# Charge, Size and Fit on an Isomerase Surface: A Nanobody Case Study

The surface covered by this binder is a shallow patch of strands and loops, greasy in the middle and dotted with acidic residues. It belongs to a bacterial peptidyl-prolyl cis-trans isomerase, an enzyme that helps proteins fold by flipping the peptide bond before proline. The binder is a nanobody, a single antibody domain that grips mainly through three loops, CDR1 to CDR3. Every structure and every binding effect described here was computed; nothing was measured at the bench.

Target sequence: MEIGPNTIVTMDYTLRLDSGEVVDSSDGNDPLVFQFGQGQIIPGLERELTGLKVGDQKEVRVAPDEAYGSREPRAVHQIPLDRFPEDITPAVGLRLTVQGPQGEEVPFTIAGISDGRATLDFNHPLAGENLTFSVTVQDVRPALGGRIILPGEE

Starting nanobody: QVQLQESGGGLVQAGGSLRLSCAASGSTSLINGMGWYRQAPGKEREFVAGILRDGSTAYADSVKGRFTISRDNAKNTVYLQMNSLKPEDTAVYYCAVVRLDRRLVTIEPVEATIYWGQGTQVTVSS

Co-folded model of the target and the binder:
């Protein structure tokens, strides 16, 4: 069976940056499971998986505009530290959410702490990066009943 | 889960130097940031220095020009070089590492977990 619409895909992967740094991977005990065509993974990666079968291996390169986008300098702001809830210890690299104008949750990274203020970066942590995936297809099945049940989780 | 090993603390005279290190082991892919924090007796824990995955650094005003944070990506280790030490720098120094969830390949919002070291004592005598 080939990867395509109405398939459930199980795969192992390694994600690395142009620096050579491996920033994410599955291991042999915890592969990624997703339903093709549901927007669950990066579009540029999903496109390149089309037609692959169990046992296939592929190296996939994804540019920022098909992944997490370019970095937006205007998406970096500073706020006073006293705006953080008391039960949160601000830390460089920590990701939190703030409520947007429409009530939506908007994630950010704490990029700096100085002078009683925190620097908030609203870019995705991998914004601006070229991504290189090494993929091994472990299983491809029909999407019977229409959904993936991910372990409760994460 | 991430395990942290801190080292390099100790007793030093004012004007001296120490180098702290913190090695992260276990599930060390997806580290978004690493940093150093300190807590002096009777005070709250405060930020000292931090470094993001892209290498950018941040420092508390009280240590700028005296302390330098650096990272060895191959070893998942963060260092704090502390020069021109003052008695006011006396504290327990904590390493912290922030790890992203293993969902970078997905389009779901990325969450993070902070891991703290057990702390290492730095004592600066007059």
């Amino acid at each position: 069976m080939e990867i395509g619409p109405n398939t459930i895909v199980t795969m192992d992967y390694t994600l690395r940056l142009d620096s050579g740094e491996v920033v994410d991977s599955s291991d042999g005990n915890d592969p990624l499971v997703f339903q093709f065509g549901q927007g669950q993974i990066i579009p540029g990666l999903e496109r390149e998986l089309t037609g692959l079968k169990v046992g296939d291996q592929k190296e996939v390169r994804v540019a920022p505009d098909e992944a997490y986008g370019s970095r937006e300098p205007r998406a970096v702001h500073q706020i006073p530290l006293d705006r953080f809830p008391e039960d949160i210890t601000p830390a460089v690299g920590l990701r939190l959410t703030v409520q947007g104008p429409q009530g939506e949750e908007v994630p950010f990274t704490i990029a700096g702490i100085s002078d009683g203020r925190a620097t908030l970066d609203f870019n995705h942590p991998l914004a601006g990066e070229n991504l290189t995936f090494s993929v091994t297809v472990q299983d491809v099945r029909p999407a019977l009943g229409g959904r993936i049940i991910l372990p409760g989780e994460e | 889960q991430v395990q942290l090993q801190e080292s390099g603390g100790g007793l030093v005279q004012a004007g001296g130097s120490l180098r702290l290190s913190c090695a992260a082991s276990g599930s060390t892919s997806l580290i978004n940031g690493m940093g150093w924090y300190r807590q002096a007796p009777g005070k709250e824990r405060e930020f000292v220095a931090g470094i993001l995955r892209d290498g950018s650094t941040a420092y508390a005003d009280s240590v700028k020009g005296r302390f330098t944070i650096s990272r060895d990506n191959a070893k998942n280790t963060v260092y704090l070089q502390m020069n021109s030490l003052k008695p006011e720098d006396t504290a327990v120094y904590y390493c912290a590492v922030v790890r992203l969830d293993r969902r970078l390949v997905t389009i779901e919002p990325v969450e993070a977990t902070i891991y703290w070291g057990q702390g290492t004592q730095v004592t600066v005598s007059s």

Residues are numbered sequentially along each chain, not by an antibody scheme. In the starting model, CDR3 did most of the work. Binder V105 sat among target Y13, L32 and F133, and the backbones of V105 and I107 hydrogen-bonded to those of target I42 and Q40. CDR1 lay near target V23 and D24, and in CDR2 binder R53 formed a salt bridge with target E21. Each design below was compared with the baseline, meaning the best design up to that point.

## R53H and V98F

This design carried two mutations. R53, in CDR2, paired its positive charge with target E21 and rested on V23. V98, early in CDR3, packed against target G93 and L94. Histidine is shorter than arginine and often uncharged, while phenylalanine is much bulkier than valine.

The pair was predicted to be strongly deleterious, and the baseline stayed as it was. The model gave no trustworthy placement for either new side chain. A weakened charge pair and an oversized ring are both plausible causes, but the design cannot separate them.

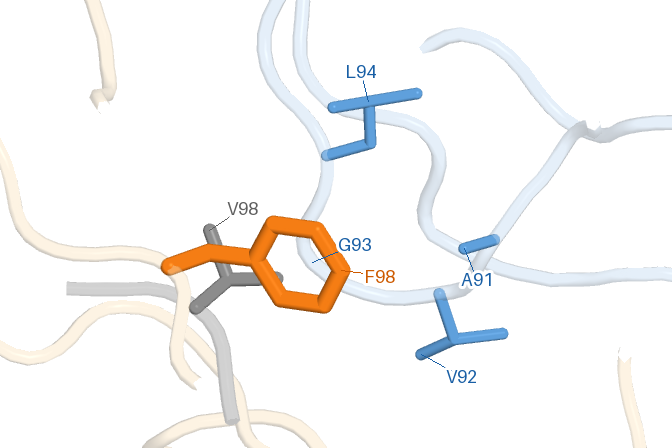
Close-up of V98F near target residues A91, V92, G93 and L94, with the old side chain in gray, the new one in orange and the target's residues in blue. Only one of the repeated predictions is pictured each time, with dashes for its possible hydrogen bonds; the text counts only contacts that most of the models share.

## I107K

I107 lies in CDR3, where its backbone bonded to that of target Q40 and its side chain packed on Q40, I41 and I42. The mutation replaced a greasy side chain with a long, positively charged one.

The modelled interaction got stronger, and I107K became part of the baseline. K107 kept every contact that I107 had made. Elsewhere, A112 now packed on target L94 and I114 on A91, while the Y37 side chain moved its hydrogen bond from the backbone of V92 to that of P90. These small shifts do not clearly explain the gain.

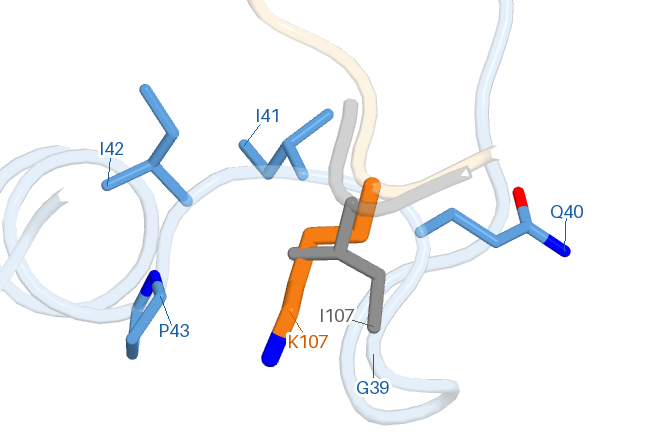
Close-up of I107K beside target residues G39, Q40, I41, I42 and P43.

## G33S and I114Y

G33, in CDR1, came close to target V92 and G93 without packing firmly on them. I114, late in CDR3, packed on T89, A91 and L94. One mutation gave the glycine a small polar side chain; the other exchanged an aliphatic residue for a larger aromatic one.

Together they were predicted to be very harmful, so the baseline was kept. Neither new residue could be placed with confidence. Both mutations add bulk at a close-fitting surface, which may be the problem, though the blame cannot be divided.

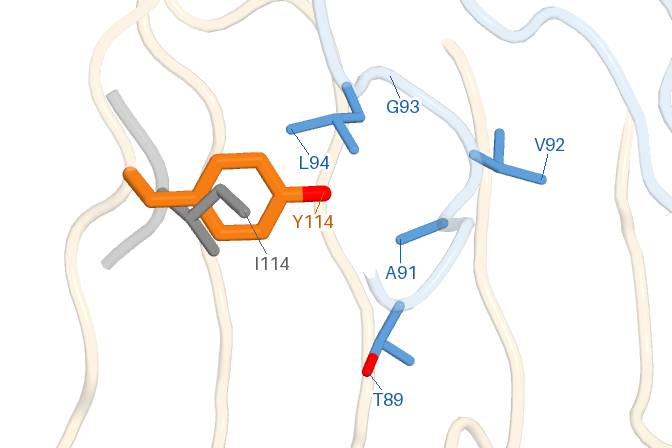
Close-up of I114Y near target residues T89, A91, V92, G93 and L94.

## G50D and Y59W

Both positions belong to CDR2 and touched the target only lightly: G50 near V92, and Y59 near I113 and S114. Aspartate brought a negative charge to the first, and tryptophan a larger ring system to the second.

The predicted effect was strongly negative, and the baseline did not change. With no reliable pose for the pair, the contacts cannot say why. One likely contributor is the charge of D50, which would suit poorly a spot beside greasy V92.

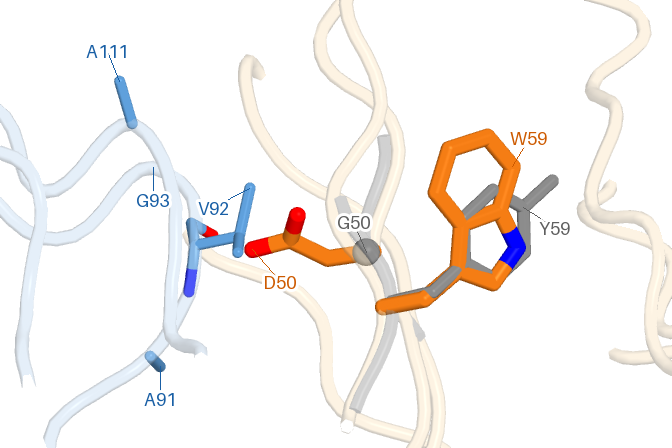
Close-up of G50D and Y59W, laid onto the earlier design's pose, with target residues A91, V92, G93 and A111.

## M34V and A112S

M34, in CDR1, only grazed target V92, and valine is a shorter greasy replacement. A112, in CDR3, packed on target L94; serine is nearly as small but can form hydrogen bonds.

This design was predicted to bind more tightly, and both mutations entered the baseline. V34 still only grazed V92. S112 packed on target R95 and its side chain hydrogen-bonded to that residue's backbone, while the Y37 bond returned to the backbone of V92. The new serine bond is a reasonable explanation, but M34V was never tested apart from it.

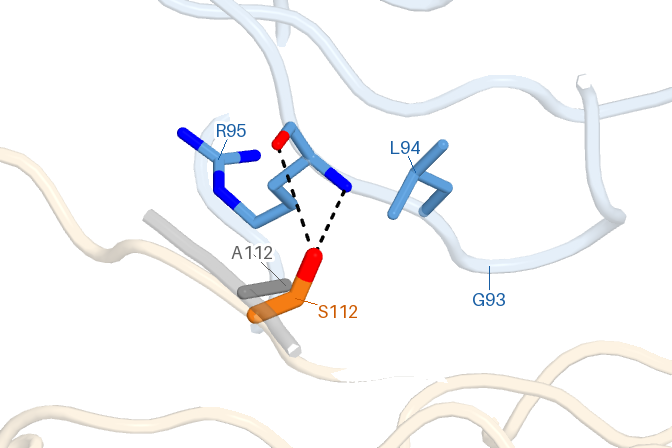
Close-up of A112S with target residues G93, L94 and R95.

## A58N and R103G

A58, in CDR2, sat lightly against target A111 and G112. R103, in CDR3, packed on L32 and reached the backbone of D30 with a side-chain hydrogen bond. Asparagine added a polar group at 58, while glycine removed the whole side chain at 103.

The pair was predicted to be neutral, and the baseline carried on without it. N58 hydrogen-bonded to the backbone of target A111 and packed on G112, whereas G103 was left with only faint contact near Y13 and D24. The R53 salt bridge with E21 also disappeared. Gains and losses may have cancelled out.

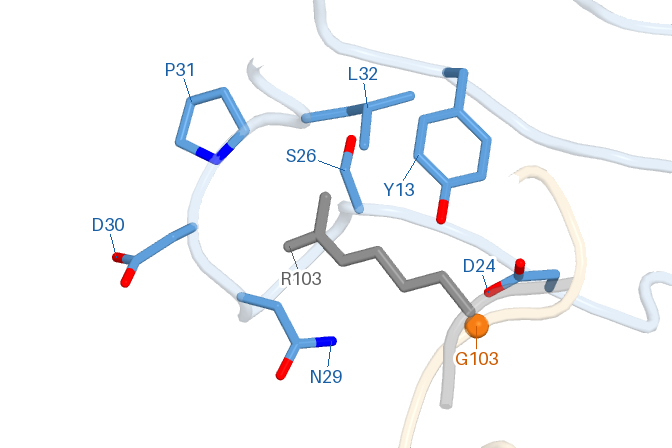
Close-up of R103G near target residues Y13, D24, D30 and L32.

## G33Q and R102A

G33 came up again, this time as glutamine, a longer polar residue, facing the same V92 and G93. R102, in CDR3, had no steady contact with the target before its side chain was cut back to alanine.

The modelled interaction became much weaker, and the baseline stood. Neither residue was placed confidently. Since R102 had little to lose at the interface, crowding by Q33 is the likelier cause, but this remains an inference.

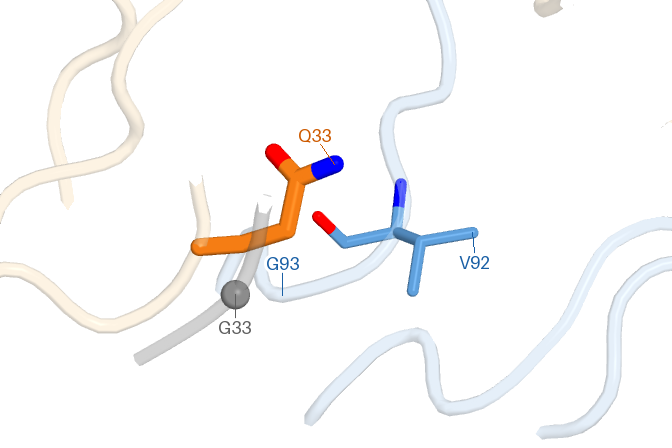
Close-up of G33Q facing target residues V92 and G93.

## L30M

L30, in CDR1, packed on target V23 and D24. Methionine is also greasy and uncharged, but more flexible.

The mutation was predicted to be harmless and no better than neutral, so L30 remained in the baseline. M30 still packed on V23 but no longer on D24. Exchanging one greasy residue for another did little to change the chemistry on offer to this acidic neighbour.

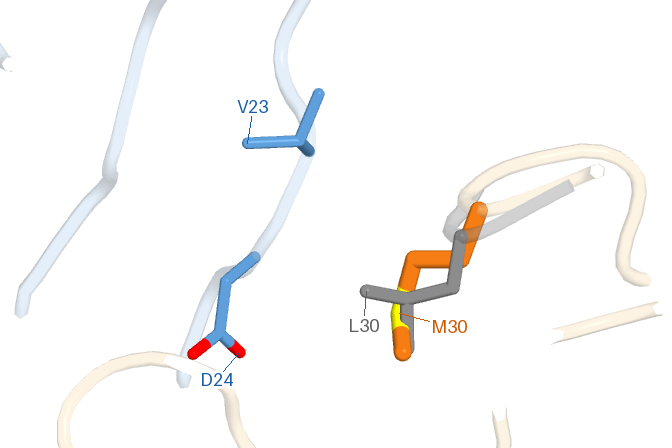
Close-up of L30M against target residues V23 and D24.

## T106R

T106, in CDR3, used its backbone to hydrogen-bond with target Y68. Arginine kept that backbone in place while adding a long, charged side chain.

The predicted effect was close to nil, and the baseline kept T106. R106 retained the bond to Y68, packed on L32 and hydrogen-bonded through its side chain to the backbone of V33. Why these extra contacts brought no predicted gain is not evident from the model.

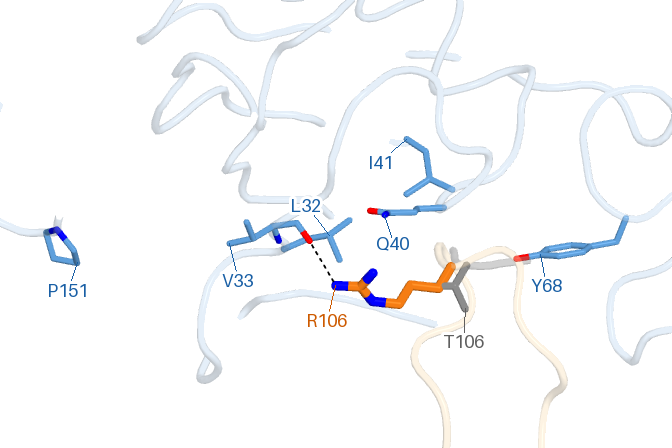
Close-up of T106R near target residues L32, V33 and Y68.

## R103G

Here the glycine mutation at 103 was made alone. As before, it gave up packing on target L32 and a side-chain hydrogen bond to the backbone of D30.

It was predicted to be neutral, and R103 stayed in the baseline. G103 made only slight contact near Y13 and D24, and the R53 salt bridge with E21 was again absent. L104 gained packing on H124 and the V105 backbone a bond to Y68, which may have offset the losses.

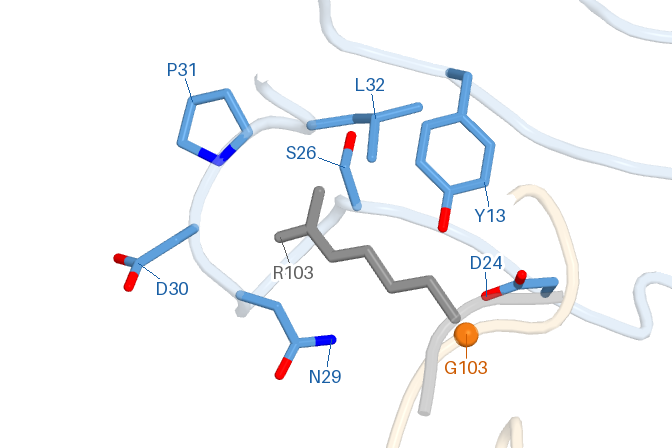
Close-up of R103G, made alone, near target residues Y13, D24, D30 and L32.

## L30K

At position 30, where leucine packed on target V23 and D24, this mutation introduced a positive charge.

It was predicted to be beneficial, and K30 joined the baseline. K30 packed on D24, and R103 gained a hydrogen bond to Y13, although the R53 salt bridge was missing from this model. Attraction between lysine and the acidic D24 is the likely reason, and it fits the neutral result for uncharged methionine.

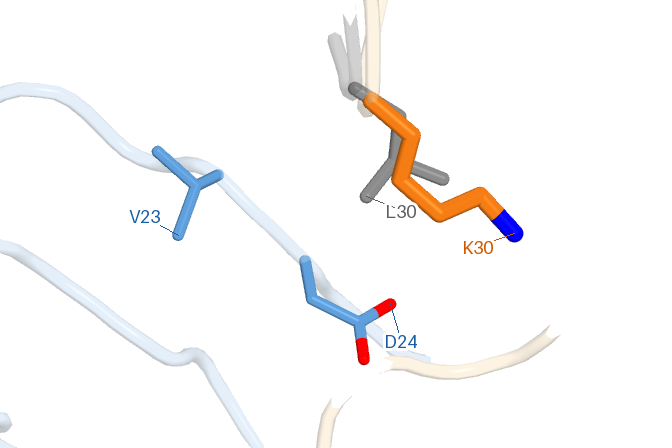
Close-up of L30K beside target residues V23 and D24.

## S29L and D101N

S29, next door in CDR1, and D101, in CDR3, both lacked steady target contact. Leucine offered a greasy side chain at 29; asparagine removed a negative charge at 101.

The design was predicted to bind more tightly, and both mutations were carried forward. L29 packed on target V22, D24 and S25, the backbone of K30 paired with that of V23, and the R53 salt bridge with E21 returned. N101 still touched nothing steadily. The new greasy contact probably helped, though a contribution from D101N cannot be excluded.

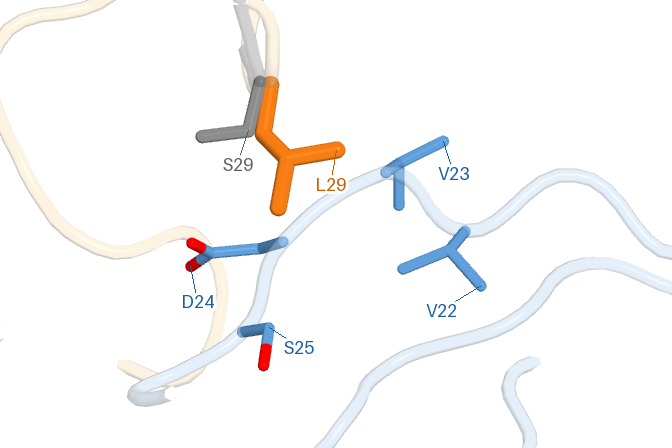
Close-up of S29L with target residues V22, V23, D24 and S25.

## V105L

V105, in CDR3, packed on target Y13, L32, I41 and F133, and its backbone paired with that of I42. Leucine is slightly larger and equally greasy.

The predicted effect was neutral, and V105 was retained. L105 kept all of these contacts and added L45. The pocket seems to accept either aliphatic residue.

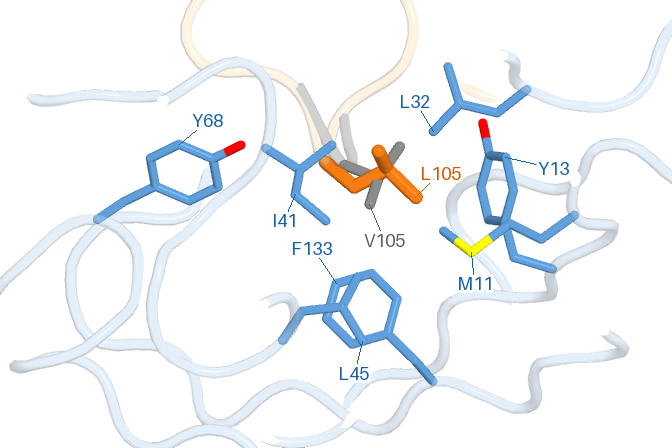
Close-up of V105L among target residues Y13, L32, I41, L45 and F133.

## R53E and K107E

In the baseline, R53 formed salt bridges with target E21 and E129, hydrogen-bonded to the backbone of P125 and packed on L126. K107 paired through its backbone with Q40 and packed on I41 and I42. Both positive charges became negative.

The pair was predicted to be severely deleterious, and the baseline was unchanged. E53 now lay close to the like charge of E21, and the V105 backbone lost its pairing with I42. E107 kept the contacts of K107. Repulsion at 53 is the clearest suspect, but the share due to K107E is unknown.

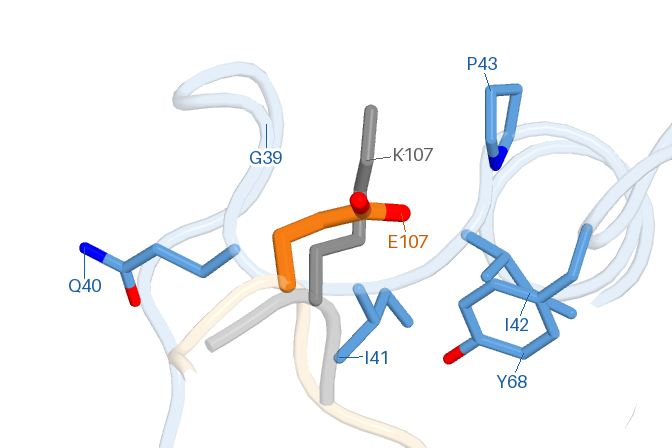
Close-up of K107E near target residues Q40, I41, I42 and P43.

## K107Y and S112V

K107 held the same contacts as before, and the S112 side chain hydrogen-bonded to the backbone of target R95. Tyrosine brought an aromatic ring to 107; valine, a greasy side chain to 112.

The modelled interaction was far weaker, and the baseline was kept. Y107 packed on I41, I42 and P43 but lost the backbone bond to Q40. V112 still packed on R95, yet its side chain cannot hydrogen-bond. Those two lost bonds plausibly account for the drop, in unknown proportion.

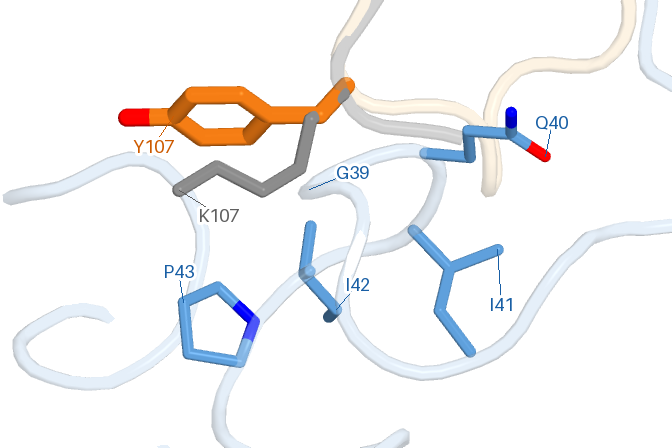
Close-up of K107Y beside target residues Q40, I41, I42 and P43.

## The final design

The overall best was the baseline carrying S29L, L30K, M34V, D101N, I107K and A112S. It was predicted to bind far more tightly than the starting nanobody.

Final nanobody: QVQLQESGGGLVQAGGSLRLSCAASGSTLKINGVGWYRQAPGKEREFVAGILRDGSTAYADSVKGRFTISRDNAKNTVYLQMNSLKPEDTAVYYCAVVRLNRRLVTKEPVESTIYWGQGTQVTVSS

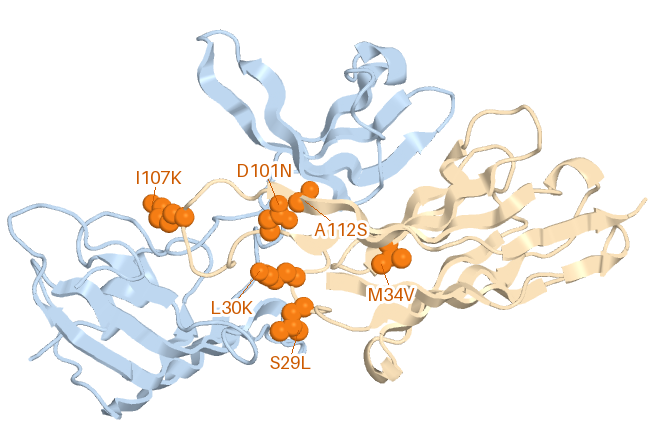
The whole final complex, with the target in pale blue, the binder in pale orange and the side chains that differ from the start as orange spheres.

## What this target wants from a binder

The predictions favor a CDR3 that lines up with target Q40 and I42 through its backbone at 107 and 105. Position 105 calls for an aliphatic side chain, valine or leucine, among Y13, L32, I41 and F133. Lysine suits 107 better than isoleucine; glutamate and tyrosine appeared there only in poor pairs. At 112, a small residue able to hydrogen-bond to the backbone of R95 looks best.

In CDR1, lysine at 30 answers the acidic D24, and leucine at 29 probably adds useful greasy contact. In CDR2, a positive charge at 53 suits E21 and E129, though its salt bridge came and went in the models without a consistent penalty. A negative charge there is best avoided.

Positions 33 and 50 are safest left as glycine, and 98 and 114 as modest aliphatic residues, although every warning at these four sites comes from paired mutations. Positions 103 and 106 appear tolerant. The broader lesson is to match charge to the acidic rim, keep close-packed spots small, and not to expect that every added contact will strengthen the predicted binding.